Design review: a nanobody against an Hpt domain-containing protein

The target is an Hpt domain-containing protein from Desulfocapsaceae, and the binder is a nanobody; numbering runs sequentially along each chain.

Target sequence: MATAEWNTGCMAIPKEERIEQIQEYLVEKFHLPREQISEMLPNFIGALVSHMDKLDVAFRSGDLIALGRAGHTMKGALLNLGINDCVDIAFELEQKGKAMDTTTDYSALLGELRERLGGLIR

Starting nanobody sequence: QVQLQESGGGLVQTGGSLRLSCKASGRDFRDYSMAWSRQAPGKQREFVASIQWDNGNTYYSGSVKGRFTVSRDNAKETVYLQMNDLKPEDSAVYYCAAGSYGGPLLSPELADYWGRGTQVTVSS

Backbone model:
């Protein structure tokens, strides 16, 4: 059982600071114009909320393959936005779910992911 | 399972235009977000443009926005890059990429497939 190892990794970041980090990442990594970023960012943040909901639905259904695929989607969204401090959790959800691992505490992983994303996905 | 083949590259003068094509062969082209990247000698591969599979949203590097247009034709399983007002700094090998994670293809880690590239050379 993964009791505390995720609790010591990624610290919660205030929403406004996270948004600034995302914007800087998109400019630096992809050279996107700031006007384009302002237009796209609400949709990308809304997608994170949707991805979190799909993770929850897949978990409640007991379908570990679906959970792993939802983990893959969340991992991709996090990488696109440069939220790398939370990618490890999504990656573990992807890998353990696709492997149909029944010993993983998926509820704890989902809870930690939701906590680290914080106000970004309220 | 998906193969990507770029075409349309070549030599063009500053101010000219080229249209690149990327033909996808394989299953369910409509489920893939597509992107163009480019790499000049001695430089890192950089994002150029992408088109998202589900909503058709497009994203552009600031260096090409207003000059380049990405589009797709699902019936032909092809994505295009229309390049107008070309500059010598646009000279590079242009690569097509496809990814299936369900959102836009911005990060190279999300690309499942890459083409072999097509050379674009813009002369002064």
């Amino acid at each position: 059982m993964a009791t505390a190892e995720w609790n010591t990794g990624c610290m919660a970041i205030p929403k406004e600071e996270r948004i600034e980090q995302i914007q800087e990442y998109l400019v630096e990594k992809f050279h996107l114009p700031r006007e384009q970023i302002s237009e796209m960012l609400p949709n990308f943040i809304g997608a994170l909320v949707s991805h979190m909901d799909k993770l929850d639905v897949a978990f409640r259904s007991g379908d570990l393959i679906a959970l792993g695929r939802a983990g893959h989607t969340m991992k991709g969204a996090l990488l696109n936005l440069g939220i790398n401090d939370c990618v490890d959790i999504a990656f573990e959800l992807e890998q353990k779910g696709k492997a149909m691992d029944t010993t993983t505490d998926y509820s704890a992983l989902l809870g930690e992911l939701r906590e680290r994303l914080g106000g970004l996905i309220r | 399972q998906v193969q990507l083949q770029e075409s349309g590259g070549g030599l063009v003068q500053t101010g000219g235009s080229l249209r690149l094509s990327c033909k996808a062969s394989g299953r369910d082209f409509r489920d893939y977000s597509m992107a163009w990247s480019r790499q000049a000698p001695g430089k890192q591969r950089e994002f150029v443009a992408s088109i998202q599979w589900d909503n058709g949203n497009t994203y552009y590097s600031g260096s090409v926005k207003g000059r380049f247009t990405v589009s797709r034709d699902n019936a032909k399983e092809t994505v295009y890059l229309q390049m107008n007002d070309l500059k010598p700094e646009d000279s590079a090998v242009y690569y097509c990429a496809a990814g299936s994670y369900g959102g836009p293809l911005l990060s190279p880690e999300l690309a499942d497939y890459w083409g072999r590239g097509t050379q674009v050379t813009v002369s002064s």

Every structure described here was computed, and every verdict of better or worse rests on a predicted quality of the interface, not on a measurement.

The first step made one substitution, L106A, in the binder's CDR3. It was expected to hurt. Leu106 had lain against the target's Phe30, Phe44 and Asn80, and Ala106 kept only slight contact with Phe30 and Asn80. The neighboring Ser107 also lost its backbone hydrogen bond to Asn80. Alanine is much smaller than leucine, so the likely cause is lost nonpolar contact. Leu106 stayed.

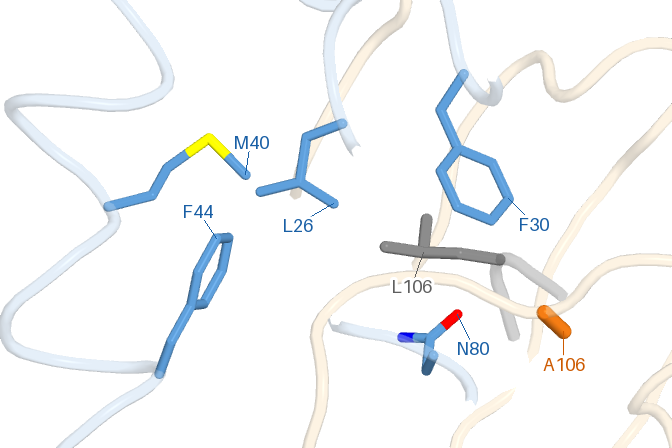
L106A in CDR3, with the old side chain in gray, the new one in orange, and target residues including Phe30, Phe44 and Asn80 in blue. Here and below, any dashes link polar atoms that lie close in one sampled model; the text goes by what most predictions agree on, which may be fewer bonds.

The second step tried L106I at the same CDR3 position. This, too, was expected to hurt. Ile106 still met the target's Phe30 and Phe44 but no longer touched Asn80, while the binder's Leu110 picked up Leu79. Leucine and isoleucine are equally greasy and equal in size, so the difference probably lies in the shape of the side chain. The starting design remained the best design so far.

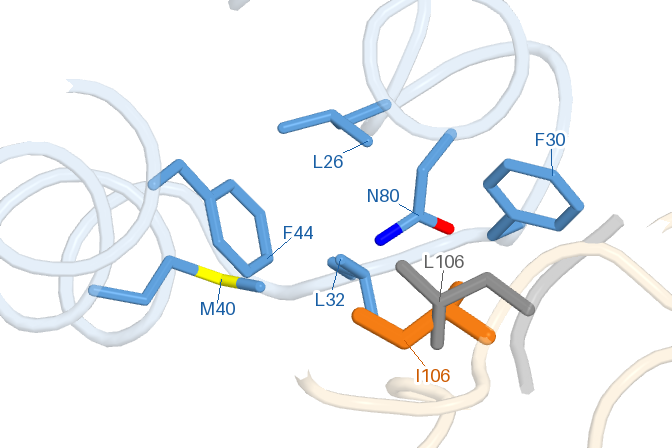
L106I in CDR3, shown with target residues including Phe30, Phe44 and Asn80.

Next came L110A, near the end of CDR3. The substitution was expected to help, and it was carried forward. Leu110 had rested on the target's Gly76 and Asn80; Ala110 sat against Leu79 instead. Around it, Leu106 gained a backbone hydrogen bond to Asn80 and Ser107 gained contact with Leu79. One inference is that a smaller residue at 110 let its neighbors settle more closely onto the target.

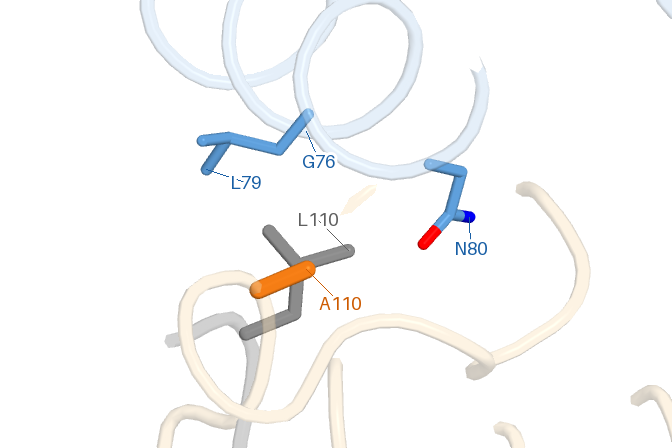
L110A in CDR3, beside the target's Gly76, Leu79 and Asn80.

The fourth step combined W53A and D54S in CDR2 with S107A and P108A in CDR3. Together they were expected to help, and all four were carried forward. Neither CDR2 residue had a steady contact with the target before or after. Ala107 kept everything Ser107 had: contact with Phe30 and Leu79, and the backbone hydrogen bond to Asn80. Pro108 had only grazed Phe30, and Ala108 lost even that. The contacts do not explain the gain, and the step cannot say which substitution earned it.

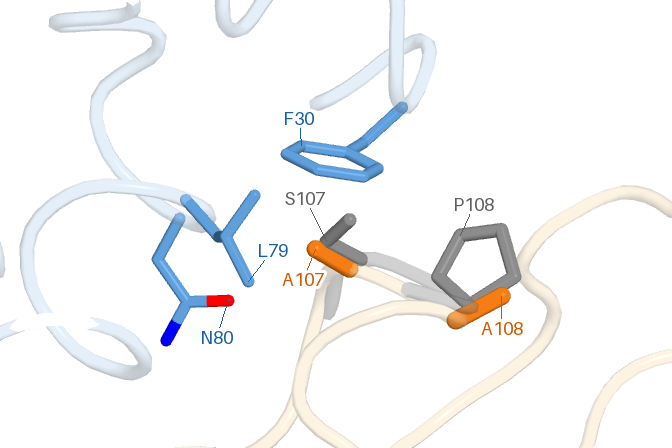
S107A and P108A in CDR3, near the target's Phe30, Leu79 and Asn80.

The fifth step joined N57W in CDR2 to Y101I, E109I and A110F in CDR3. The set was expected to hurt badly. Tyr101 had touched the target's Thr73, Gly76, Ala77 and Asn80 and made a hydrogen bond to Asn80; Ile101 kept only Gly76. Isoleucine has no hydroxyl or ring, which may account for part of the loss. Ile109 dropped Glu109's contact with Leu79, Phe110 lost Gly76, and Trp57 gained just a light touch on Asn43. The binder's Tyr59 also let go of Phe44. With four changes at once, no single one can be blamed.

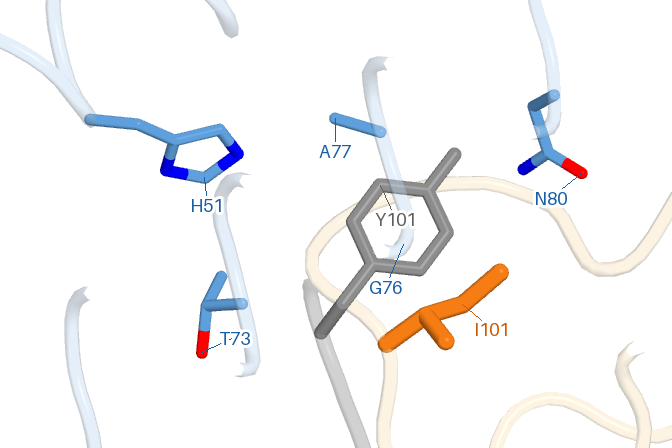
Y101I in CDR3, with the target's His51, Thr73, Gly76, Ala77 and Asn80.

The sixth step brought A53S in CDR2 together with L105F, L106I and A107S in CDR3. It was expected to hurt badly. Ile106 again lost its side-chain contact with the target's Asn80, as it had when tried alone, though its backbone hydrogen bond to Asn80 survived. Ser107 kept Phe30 and its own backbone bond but traded Leu79 for Asn80. Residue 53 still touched nothing, and Phe105 met Asn80 as lightly as Leu105 had. L106I probably contributed, since it was unfavorable by itself, but these modest shifts do not account for so large a drop.

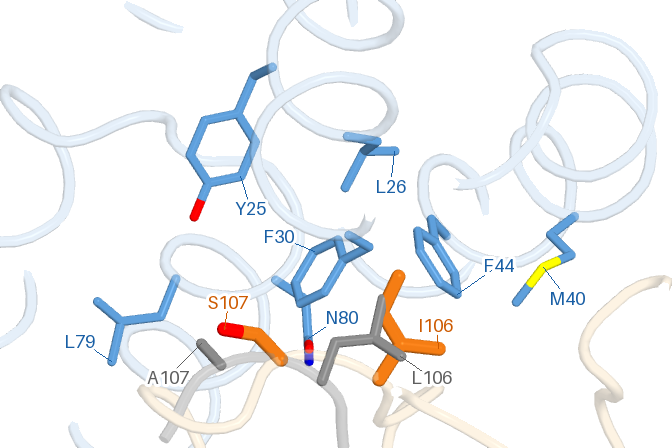
L106I and A107S in CDR3, with target residues including Phe30, Phe44, Leu79 and Asn80.

The seventh step put T58V in CDR2 alongside Y101R, P104S and D112L in CDR3. The combination was expected to hurt. Arg101 retained only a faint touch on the target's Thr73, losing Tyr101's other contacts and its hydrogen bond to Asn80. Leu112 rested on His72, where Asp112 had made a hydrogen bond that a leucine side chain cannot make. Ser104 preserved Pro104's contact with Phe44 and its backbone bond to Asn80, and Val58 touched Gln36 as slightly as Thr58 had. The clearest losses were at 101 and 112, but the step does not separate them.

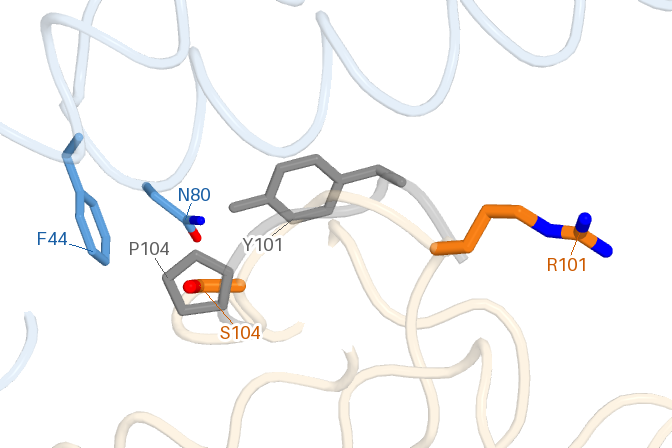
Y101R and P104S in CDR3, with the old binder laid onto the new pose and the target's Phe44 and Asn80 drawn.

The eighth step changed CDR2 with T58S and Y59P, and CDR3 with E109I and D112T. It was expected to hurt badly. In the best design so far, Tyr59 lay against the target's Gln36, Met40 and Phe44, Glu109 against Leu79, and Asp112 made a hydrogen bond to His72. The model could not place the variant dependably, so its new contacts cannot be read. Proline lacks tyrosine's aromatic ring, which may have cost contact at 59, but the four effects remain tangled.

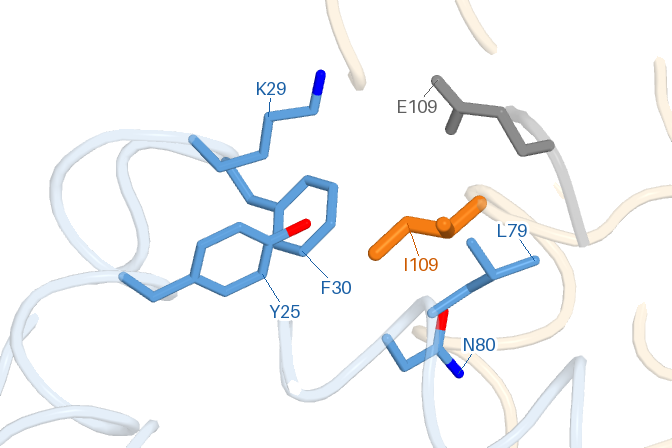
E109I in CDR3, with the variant laid onto the earlier design's pose near target residues including Lys29, Phe30 and Leu79.

The ninth step made four CDR3 substitutions: P104V, L105I, L106Y and D112K. Again the set was expected to hurt badly, and again the model gave no reliable position for the variant. What was at stake was clear from the parent: Pro104 on the target's Phe44, Leu106 on Phe30, Phe44 and Asn80, backbone hydrogen bonds from both to Asn80, and Asp112's bond to His72. Lysine reverses aspartate's charge, a plausible source of trouble, but nothing here isolates it.

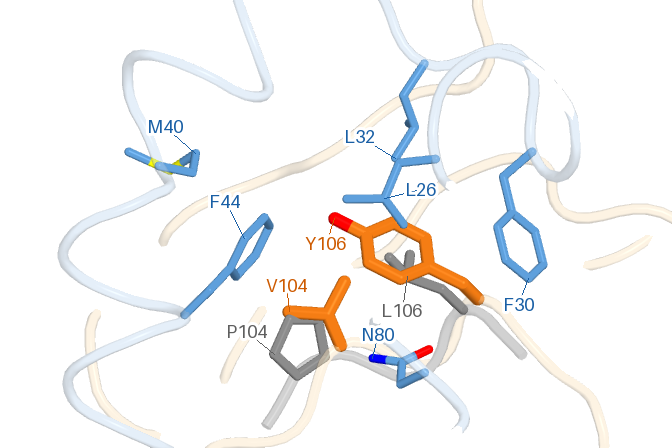
P104V and L106Y in CDR3, with target residues including Phe30, Met40, Phe44 and Asn80.

The tenth step was the single CDR3 substitution A107G. It was expected to hurt. Gly107 kept the backbone hydrogen bond to the target's Asn80 but lost Ala107's contacts with Phe30 and Leu79. Other binder residues gained some contacts, including Gln52 with Asn43 and Leu106 with Leu32, while Tyr59 lost Phe44. Glycine has no side chain beyond hydrogen, so the missing methyl group is a reasonable explanation. Ala107 stayed.

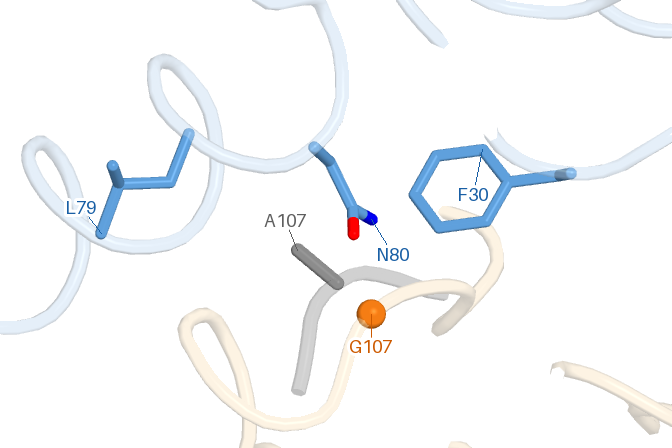
A107G in CDR3, beside the target's Phe30, Leu79 and Asn80.

The eleventh step tested L105M, also in CDR3. The expected effect was harm. Both Leu105 and Met105 touched the target's Asn80 only lightly, and no other contact was seen to change. The contacts therefore offer no explanation, and Leu105 was kept.

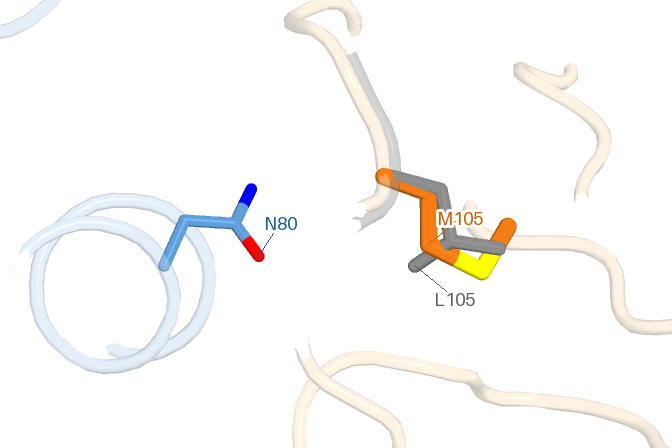
L105M in CDR3, with the target's Asn80.

The twelfth step replaced an acidic CDR3 residue with a basic one, E109R. It was expected to make no real difference. Glu109 and Arg109 both lay against the target's Leu79. The charge reversed without a clear effect, which suggests that charge matters little here. The best design so far kept Glu109.

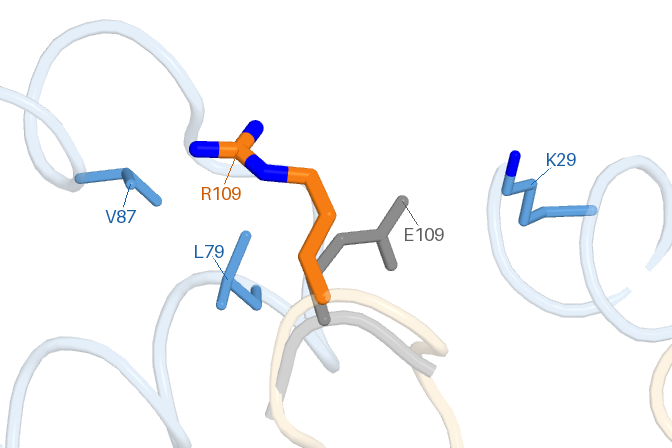
E109R in CDR3, with the target's Lys29, Leu79 and Val87.

The thirteenth step was G99S, at the start of CDR3. It was expected to help and was carried forward. Neither Gly99 nor Ser99 had a steady contact with the target. Elsewhere in the binder, Pro104 gained Met40 and Ala107 gained Asn80, while Tyr59 and Leu106 lost Phe44 and Tyr101 lost its hydrogen bond to Asn80. This mixed exchange does not explain the improvement; any benefit from Ser99 would have to be indirect.

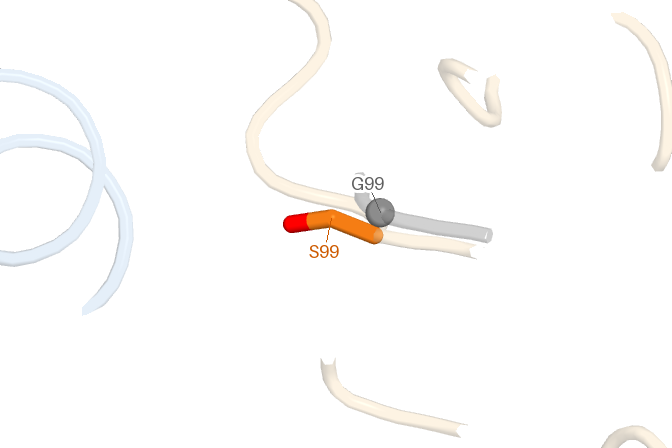
G99S in CDR3, where no target residue is close enough to be drawn.

The fourteenth step paired Y59V in CDR2 with Y101D, L105F and L106F in CDR3. The group was expected to hurt. Phe106 reached more of the target than Leu106 had, adding Leu26, Phe44 and Asn80 to Phe30 and Leu32. Against that, Val59 lost Met40 while gaining Leu32, and Asp101 gave up Gly76 and Ala77, keeping Thr73 and making a hydrogen bond to His51. Glu109 also lost Leu79. Asp101 is smaller than tyrosine and has no ring, a possible reason for the lost contact, though the blame cannot be assigned.

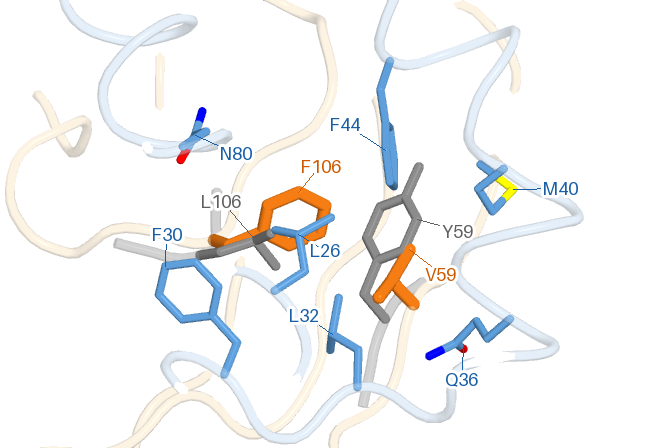
Y59V in CDR2 and L106F in CDR3, with target residues including Phe30, Leu32, Gln36, Met40 and Phe44.

The fifteenth step was P104F in CDR3, on its own. It was expected to hurt. Phe104 kept the target's Phe44 and the backbone hydrogen bond to Asn80, and added side-chain contact with Asn80 and Leu81, but it lost Met40, and Ala107 lost Asn80. The larger ring may have disturbed its neighbors more than its new contacts repaid.

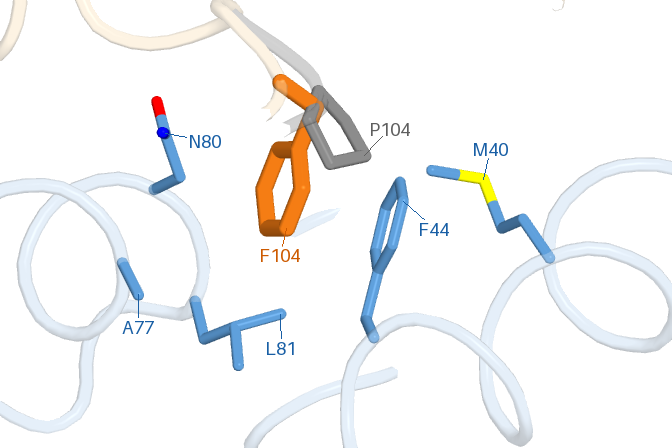
P104F in CDR3, with the target's Met40, Phe44, Ala77, Asn80 and Leu81.

The best design overall was therefore the one reached with G99S, which also carried W53A, D54S, S107A, P108A and L110A. It was predicted to be far better than the starting nanobody.

Final nanobody sequence: QVQLQESGGGLVQTGGSLRLSCKASGRDFRDYSMAWSRQAPGKQREFVASIQASNGNTYYSGSVKGRFTVSRDNAKETVYLQMNDLKPEDSAVYYCAASSYGGPLLAAEAADYWGRGTQVTVSS

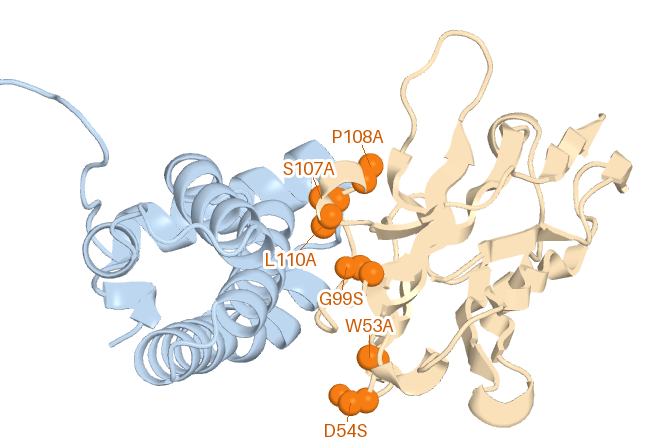
The whole final complex, with the target in pale blue, the binder in pale orange, and the side chains that differ from the start as orange spheres.

For this target, the predictions favor a binder that covers the nonpolar patch of Phe30, Leu32, Met40 and Phe44 while its CDR3 backbone makes hydrogen bonds to Asn80. Leucine is favored at 106: alanine and isoleucine were each unfavorable alone, and tyrosine and phenylalanine appeared only in losing groups. Proline is favored at 104, where phenylalanine failed alone and serine and valine failed in company. At 107 a small methyl side chain looks useful, since glycine was worse; the case against serine is weaker because it was never isolated.

At 110 the predictions favor alanine over leucine, and bulky phenylalanine fared badly within a group. Tyrosine at 59 and 101 and aspartate at 112, which bonds to His72, are best kept, though every replacement there came with other changes. Position 109 tolerates either charge, while isoleucine appeared only in groups that did badly. Leucine at 105 is worth keeping despite its slight contact, and serine at 99 is favored for reasons the contacts do not reveal. The main things to avoid are trimming Leu106, adding bulk at 104, and judging a substitution by its number of contacts alone.